Biochemist: The target is 2-amino-4-hydroxy-6-hydroxymethyldihydropteridine diphosphokinase from Chloroflexota.

Target sequence: MIKKESHCAYIGLGSNQGKREFHLAKAIEKISCICNITGRSSLYVSEPWMVDNNHGDYLNMVLRIETDVNPIDLWKRLTEIEIELGRSEKGLKKPRKIDIDILIYGDMVIDSNSLTIPHDQMHLRPFVMVPMAEIAPRLKHPQIGLSMMDLSKKLPYSRLRKLKANL

Starting minibinder: QKRLKRKYRKLQKKFKRAYKAFRKARRAYKKLKRKFLKAAKKNSNSAKVQRMSKMLKVLRKRYRKYMRKAVELQFEMLRIEEEMKQ

Backbone model:
């Protein structure tokens, strides 16, 4: 038997500069070329004081995917997409940054120099945990052992706003 | 706001201790898991393999407990950070 096993994974997307919805849409398009997207959260807006970035509001969402690509190769492919979408065009201003993170990959726990799964800050970030609780409320964090819903409820009150428009 | 900073430092010390204990317990788990996989490959039903399986469950519960403690301390520190901003 040579058929590869499929795994459920969760991907965090963020953009805080320029045409943020456009950058997220392009990221989703490129991700769909390398894996099967089985779920999408709503878009969430966080105020600048919540993030250590420039003065633009961050847009965040999470994706649920199915993939037969191992976590290291998936990380490499996602990193290539992140770089491509951030690359300067000839004669144009530098493109706005897009962040693509592997949050969870099945029940795996990986702690290497280049890749940490589950993402080591996810449980502290409302802009990750609120979308995760939306699409996978009963999913347990493989290392902490609490559900996405339970972890999201532990976060302090935040100025995170759910947008009605979906991508 | 000297009171909040002092409370935060106490939590940082507790967090560092809990996180160190978590890493130690997880390292012990990973070492035993490697031995378990080698032994199970030779004879998956041996008494030795059964004892290792039982101990792996104990070690997993232990490092999860320390991780939960460390995470609760992180949430407490986060709440104090928010209070200091006011």
């Amino acid at each position: 038997m040579i058929k590869k096993e499929s795994h459920c994974a969760y991907i965090g997307l963020g953009s805080n500069q320029g045409k943020r919805e456009f950058h997220l849409a392009k990221a989703i398009e490129k991700i769909s070329c390398i894996c099967n997207i089985t779920g999408r959260s709503s878009l969430y807006v966080s105020e600048p004081w919540m993030v250590d970035n420039n003065h633009g509001d961050y847009l965040n969402m999470v994706l649920r995917i199915e993939t037969d690509v191992n976590p290291i190769d998936l990380w490499k492919r996602l990193t290539e997409i992140e770089i491509e979408l951030g690359r300067s065009e000839k004669g144009l201003k530098k493109p706005r940054k897009i962040d693509i993170d592997i949050l969870i990959y099945g029940d795996m726990v990986i702690d290497s120099n280049s890749l940490t799964i589950p993402h080591d800050q996810m449980h502290l970030r409302p802009f990750v945990m609120v979308p995760m609780a939306e699409i996978a409320p009963r999913l347990k964090h493989p290392q902490i052992g609490l559900s996405m819903m339970d972890l999201s409820k532990k976060l302090p009150y935040s100025r995170l706003r759910k947008l009605k428009a979906n991508l | 706001q000297k009171r909040l900073k002092r409370k935060y430092r106490k939590l940082q010390k507790k967090f560092k201790r809990a996180y160190k204990a978590f890493r130690k317990a997880r390292r012990a788990y990973k070492k035993l898991k490697r031995k378990f996989l080698k032994a199970a490959k030779k004879n998956s039903n041996s008494a030795k393999v059964q004892r290792m399986s039982k101990m792996l469950k104990v070690l997993r519960k232990r490092y999860r407990k320390y991780m939960r403690k460390a995470v609760e301390l992180q949430f407490e520190m986060l709440r104090i950070e928010e209070e200091m901003k006011q």

Structural biologist: All structures and outcomes here are computed predictions, untested by experiment.

Biochemist: How does the binder mutation R79H fare against the starting design?

Structural biologist: It is predicted to fare better. On the binder's second helix, R79 only grazes the target's K154. Histidine hydrogen-bonds to that lysine's backbone and rests against the target's P156, so a compact ring seems to suit this loop edge better than a long, charged chain. This candidate becomes the reference, the design we build on and compare with.

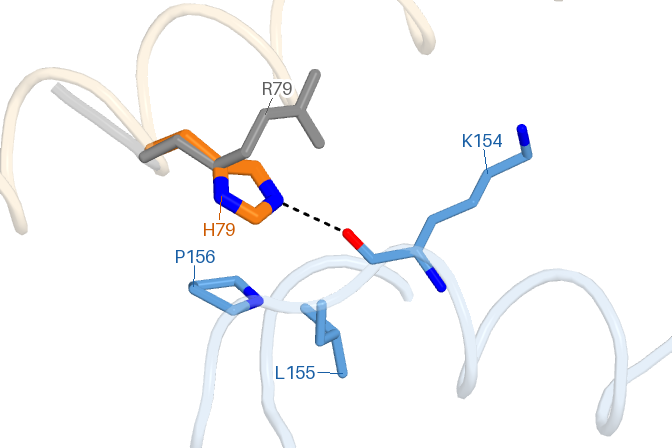
R79H beside target K154, L155 and P156, with the old side chain gray, the new one orange and target residues blue. Only one of the repeated predictions is pictured each time, with dashes for its possible hydrogen bonds; only those that persist from model to model count as bonds in the text.

Biochemist: Can I order R26E with Q74W without losing binding?

Structural biologist: No, predicted binding drops sharply, and no reliable complex emerges. In the reference, R26 on the first helix touches the target's V109 and hydrogen-bonds to its backbone. Q74 on the second hydrogen-bonds to target H123 and lies against L124. Glutamate reverses a charge and tryptophan may be too bulky, but their effects can't be separated. We keep neither.

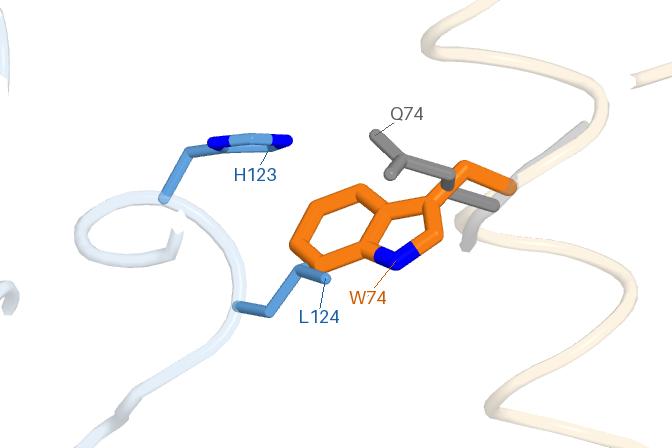
Q74W overlaid on the reference pose, with target H123 and L124.

Biochemist: Is my colleague right that R60L with M67L binds more poorly?

Structural biologist: No, it is predicted to bind more strongly. Both sit on the second helix. Position 60 has no stable target contact before or after, while L67 meets the target's Q143 and I144 just as methionine does. Leucine is less flexible and might settle there more readily, but the contacts don't explain the gain or assign the credit. Both mutations enter the reference.

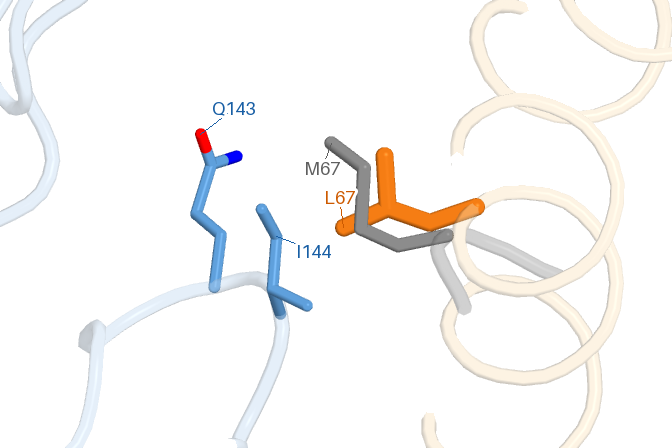
M67L with target Q143 and I144.

Biochemist: Is Q74V with F75L harmful or helpful?

Structural biologist: Very harmful, in the prediction, with no dependable binding pose. The binder's F75 normally nestles among target H123, L151, K154 and L155, a largely hydrophobic surface that leucine may not fill. Valine also cannot make Q74's hydrogen bond to H123. Either change could be responsible, and both are dropped.

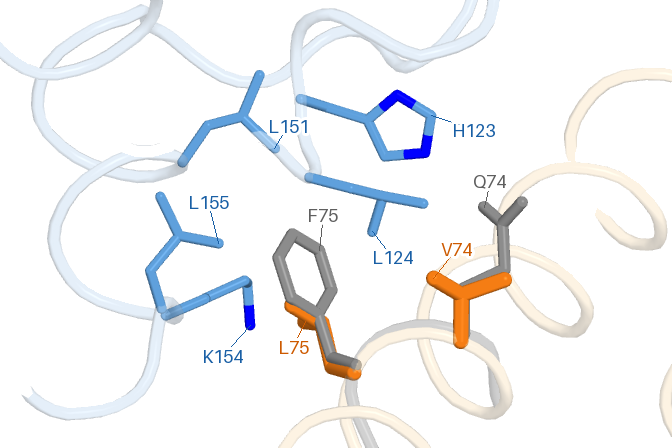
Q74V and F75L overlaid on the reference pose, with target H123, L124, L151, K154 and L155.

Biochemist: Is Q74N alone predicted to be an improvement?

Structural biologist: No, a large step backward, again without a trustworthy pose. Asparagine keeps the amide but is one carbon shorter. I infer that glutamine's reach matters, letting it bond to the target's H123 while leaning on L124. Q74 stays.

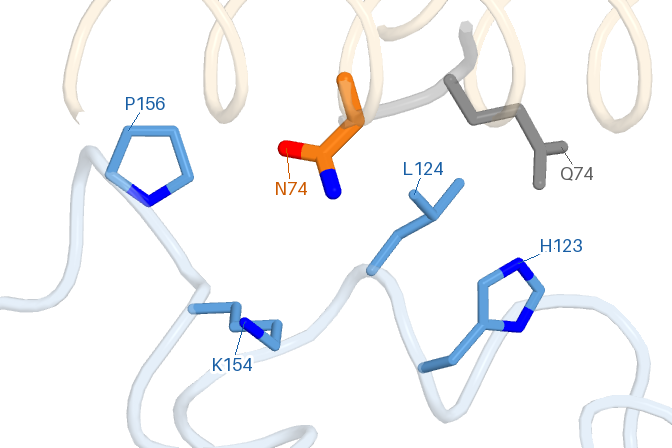
Q74N with target H123, L124, K154 and P156.

Biochemist: Which way does affinity move with H79I?

Structural biologist: Downward, as modelled. Isoleucine gives up the hydrogen bond to the target's K154 backbone and only brushes P156, and the binder's E82 loses its hold on that proline. New contacts from binder R26 to target D111 and from binder R68 to target G145 don't compensate. This spot seems to prefer a polar ring, so we retain H79.

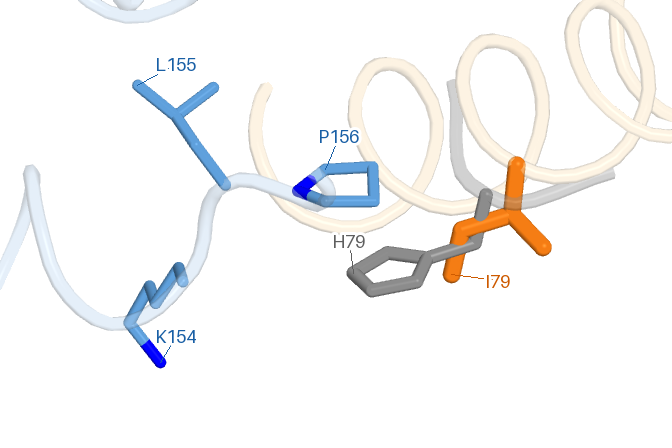
H79I with target K154, L155 and P156.

Biochemist: How does E72L compare with the reference?

Structural biologist: It is predicted to fare worse. On the second helix, E72 forms a salt bridge with the target's K154 in the starting design, but has no persistent contact in the reference. Leucine actually adds packing against K154, so the contacts don't explain the loss. Perhaps this position favors a polar side chain. E72 remains.

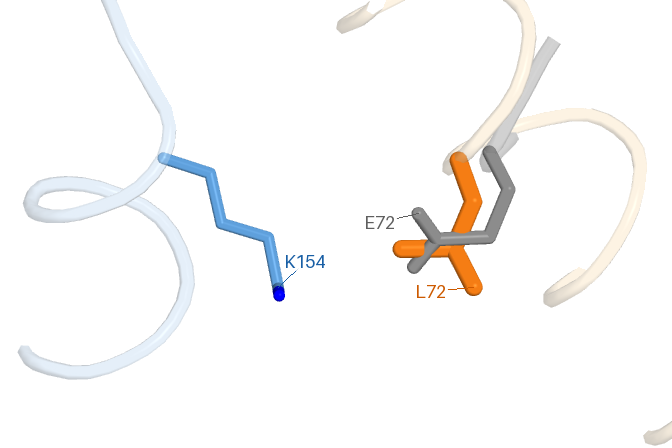
E72L with target K154.

Biochemist: Can I order L78M and expect binding to hold?

Structural biologist: No, predicted binding drops. The binder's L78 sits against target L124 and P156. Methionine keeps both and reaches L155 too, but the binder's F75 loses contact with target H123. The longer chain may disturb its neighbor's seating, so an added contact needn't mean a better fit. We stay with leucine.

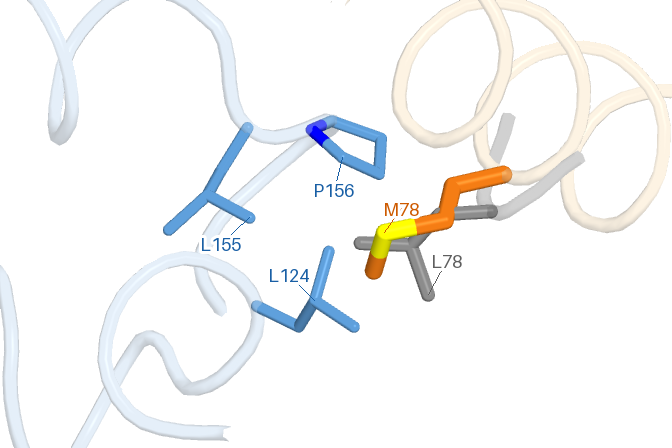
L78M with target L124, L155 and P156.

Biochemist: My colleague thinks V71P with E82A binds more poorly. Is that so?

Structural biologist: Yes, far more poorly by prediction, and the binder finds no convincing placement. In the reference, V71 fits against the target's H123 and I144, while E82, near the binder's end, touches target P156. Proline lacks a backbone NH and could kink the second helix, though this pair alone can't establish that. Neither is adopted.

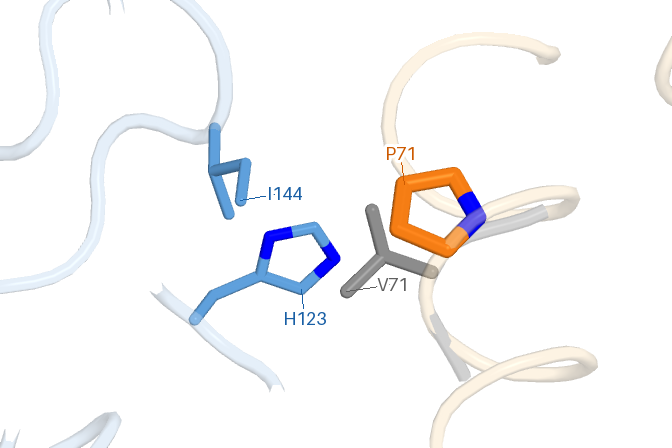
V71P overlaid on the reference pose, with target H123 and I144.

Biochemist: Is E82A by itself harmful or helpful?

Structural biologist: Neither, according to the prediction. Alanine still touches the target's P156, and binder R68 gains a hydrogen bond to the backbone of target G145. The acid seems dispensable, which points to V71P as the trouble in the previous candidate. The reference keeps E82.

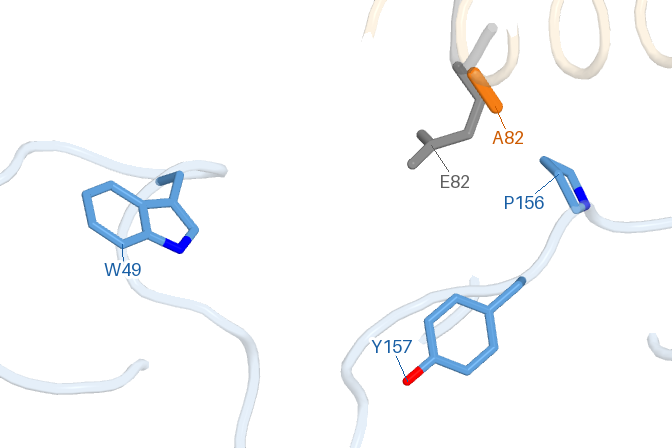
E82A with target W49, P156 and Y157.

Biochemist: Is V71A a predicted improvement?

Structural biologist: No, a big step backward. Alanine scarcely reaches the target's H123 and I144, where valine fits snugly. Since alanine favors helices, the likely cause is lost hydrophobic bulk in the middle of the interface. V71 stays.

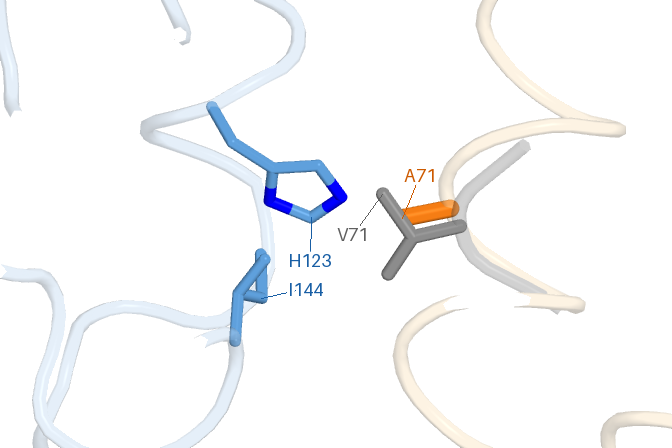
V71A with target H123 and I144.

Biochemist: Where does affinity go with R26A and K30L?

Structural biologist: Computed affinity stays about level. In the current reference, both first-helix residues form salt bridges with the target's D111, and neither replacement holds a target contact. Those bridges seem to add little, perhaps because water competes well for exposed charges. The reference is unchanged.

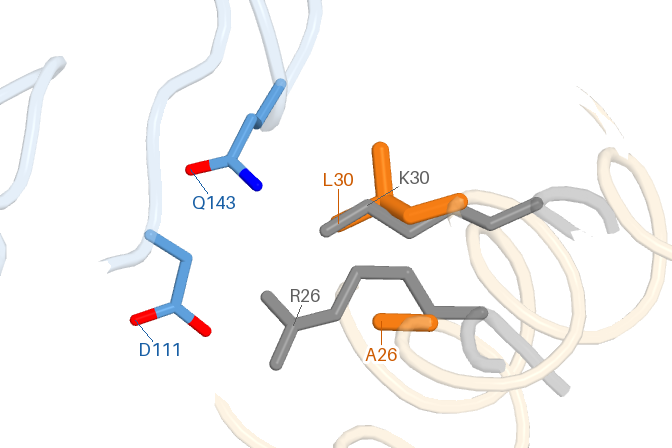
R26A and K30L with target D111 and Q143.

Biochemist: How does the combination of R26N, E72Q and K85E fare?

Structural biologist: About equally, in the model. N26 loses the salt bridge to target D111 and skims Q143. Q72 just grazes the target's K154, and position 85, at the binder's tip, hardly meets target W49 with either charge. Meanwhile, binder R64 gains hydrogen bonds to the backbone of target P142 and Q143, and binder R68 to that of G145. Gains and losses may cancel. None of these is carried forward.

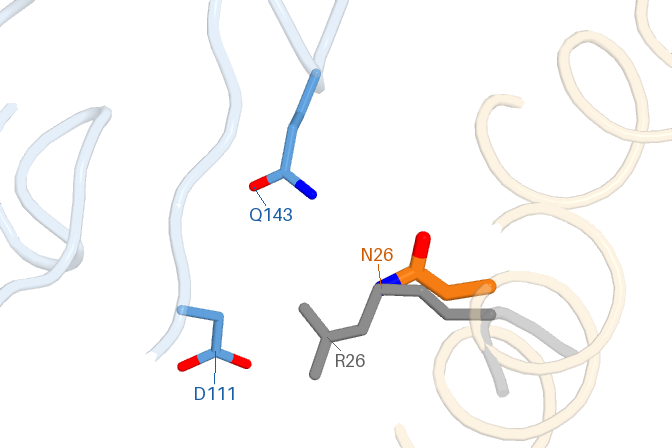
R26N with target D111 and Q143.

Biochemist: Can I order R64N without sacrificing binding?

Structural biologist: Yes, binding is expected to improve. On the second helix, R64 has no lasting contact in the reference, whereas asparagine hydrogen-bonds to the target's Q143 and packs against it. A short amide seems well matched to that nearby glutamine. Binder L60 now meets target V109, and binder K30 packs against target D111, to which binder Y63 gains a hydrogen bond. Although binder F75 and L78 lose touch with target H123 and L124 respectively, this becomes the reference.

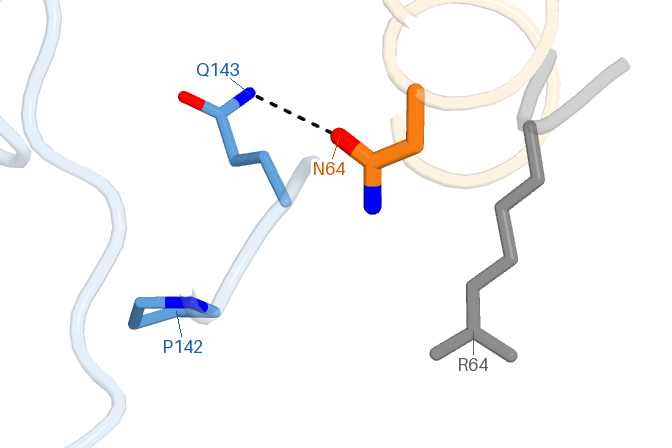
R64N with target P142 and Q143.

Biochemist: Does R68Y bind more poorly, as my colleague suspects?

Structural biologist: Yes, much more poorly in the prediction, which yields no credible pose. From the second helix, R68 lies along the target's I144 and hydrogen-bonds to its backbone. Arginine is a flexible donor suited to backbone carbonyls, and a rigid tyrosine ring probably can't follow the same path. We keep R68.

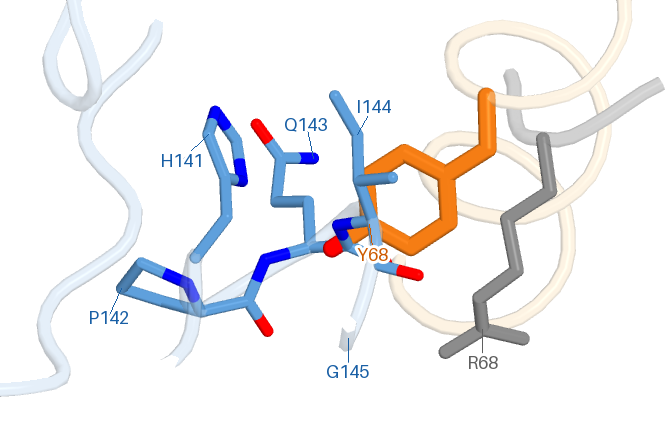
R68Y overlaid on the reference pose, with target H141, P142, Q143, I144 and G145.

Biochemist: Are F22M, K30R and Y63W together harmful or helpful?

Structural biologist: Helpful, as predicted. On the first helix, position 22 has no regular target contact either way, and R30 preserves the salt bridge to target D111 without lysine's packing. On the second, W63 trades tyrosine's hydrogen bond to D111 for packing across target V109, D111 and Q143. The broader ring plausibly covers these loops better, but no candidate isolates its contribution. All three are kept.

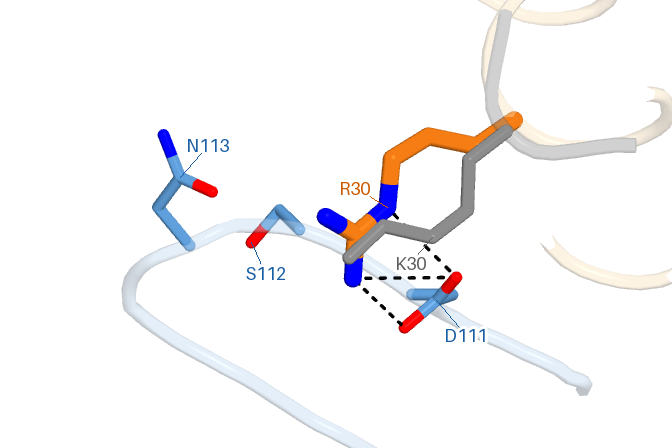
K30R with target D111, S112 and N113.

Biochemist: Which design is best overall?

Structural biologist: That one, carrying F22M, K30R, R60L, Y63W, R64N, M67L and R79H. It is predicted to be far better than the start, with a confidently modelled interface.

Final sequence: QKRLKRKYRKLQKKFKRAYKAMRKARRAYRKLKRKFLKAAKKNSNSAKVQRMSKMLKVLLKRWNKYLRKAVELQFEMLHIEEEMKQ

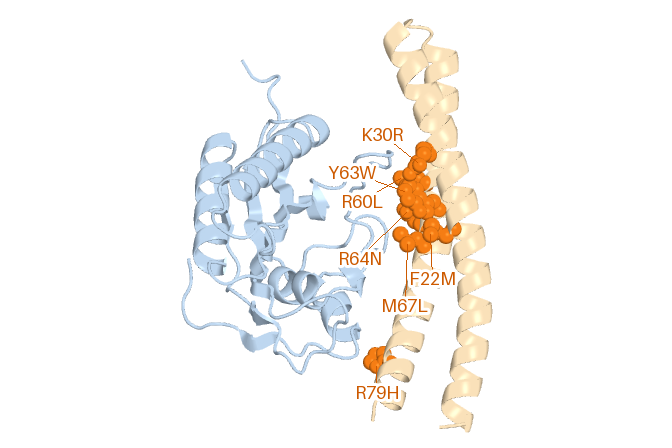
The whole final complex, with the target pale blue, the binder pale orange and side chains that differ from the start as orange spheres.

Biochemist: So what does this target want from a binder?

Structural biologist: The predictions favor one helix doing most of the work. At its center, they favor valine's bulk at binder position 71 against target H123 and I144, and glutamine's length at 74 beside L124, although its hydrogen bond to H123 is absent from the final model. The binder's F75 covers target L151, K154 and L155, and is never changed alone. At 78, leucine is preferred to methionine against target P156.

Around that center, they favor well-placed hydrogen bonds: binder N64 to target Q143, R68 to the backbone of Q143 and I144, and H79 to the backbone of K154. The binder's L60, W63 and L67 add hydrophobic cover over the target's V109 and Q143 loops, though each arrives alongside other mutations. The salt bridges from binder positions 26 and 30, and the acid at 82, look negotiable.

The predictions argue against shrinking 71 or 74, putting proline in the contact helix, placing tyrosine at 68, or swapping the polar residues at 72 and 79 for aliphatic ones.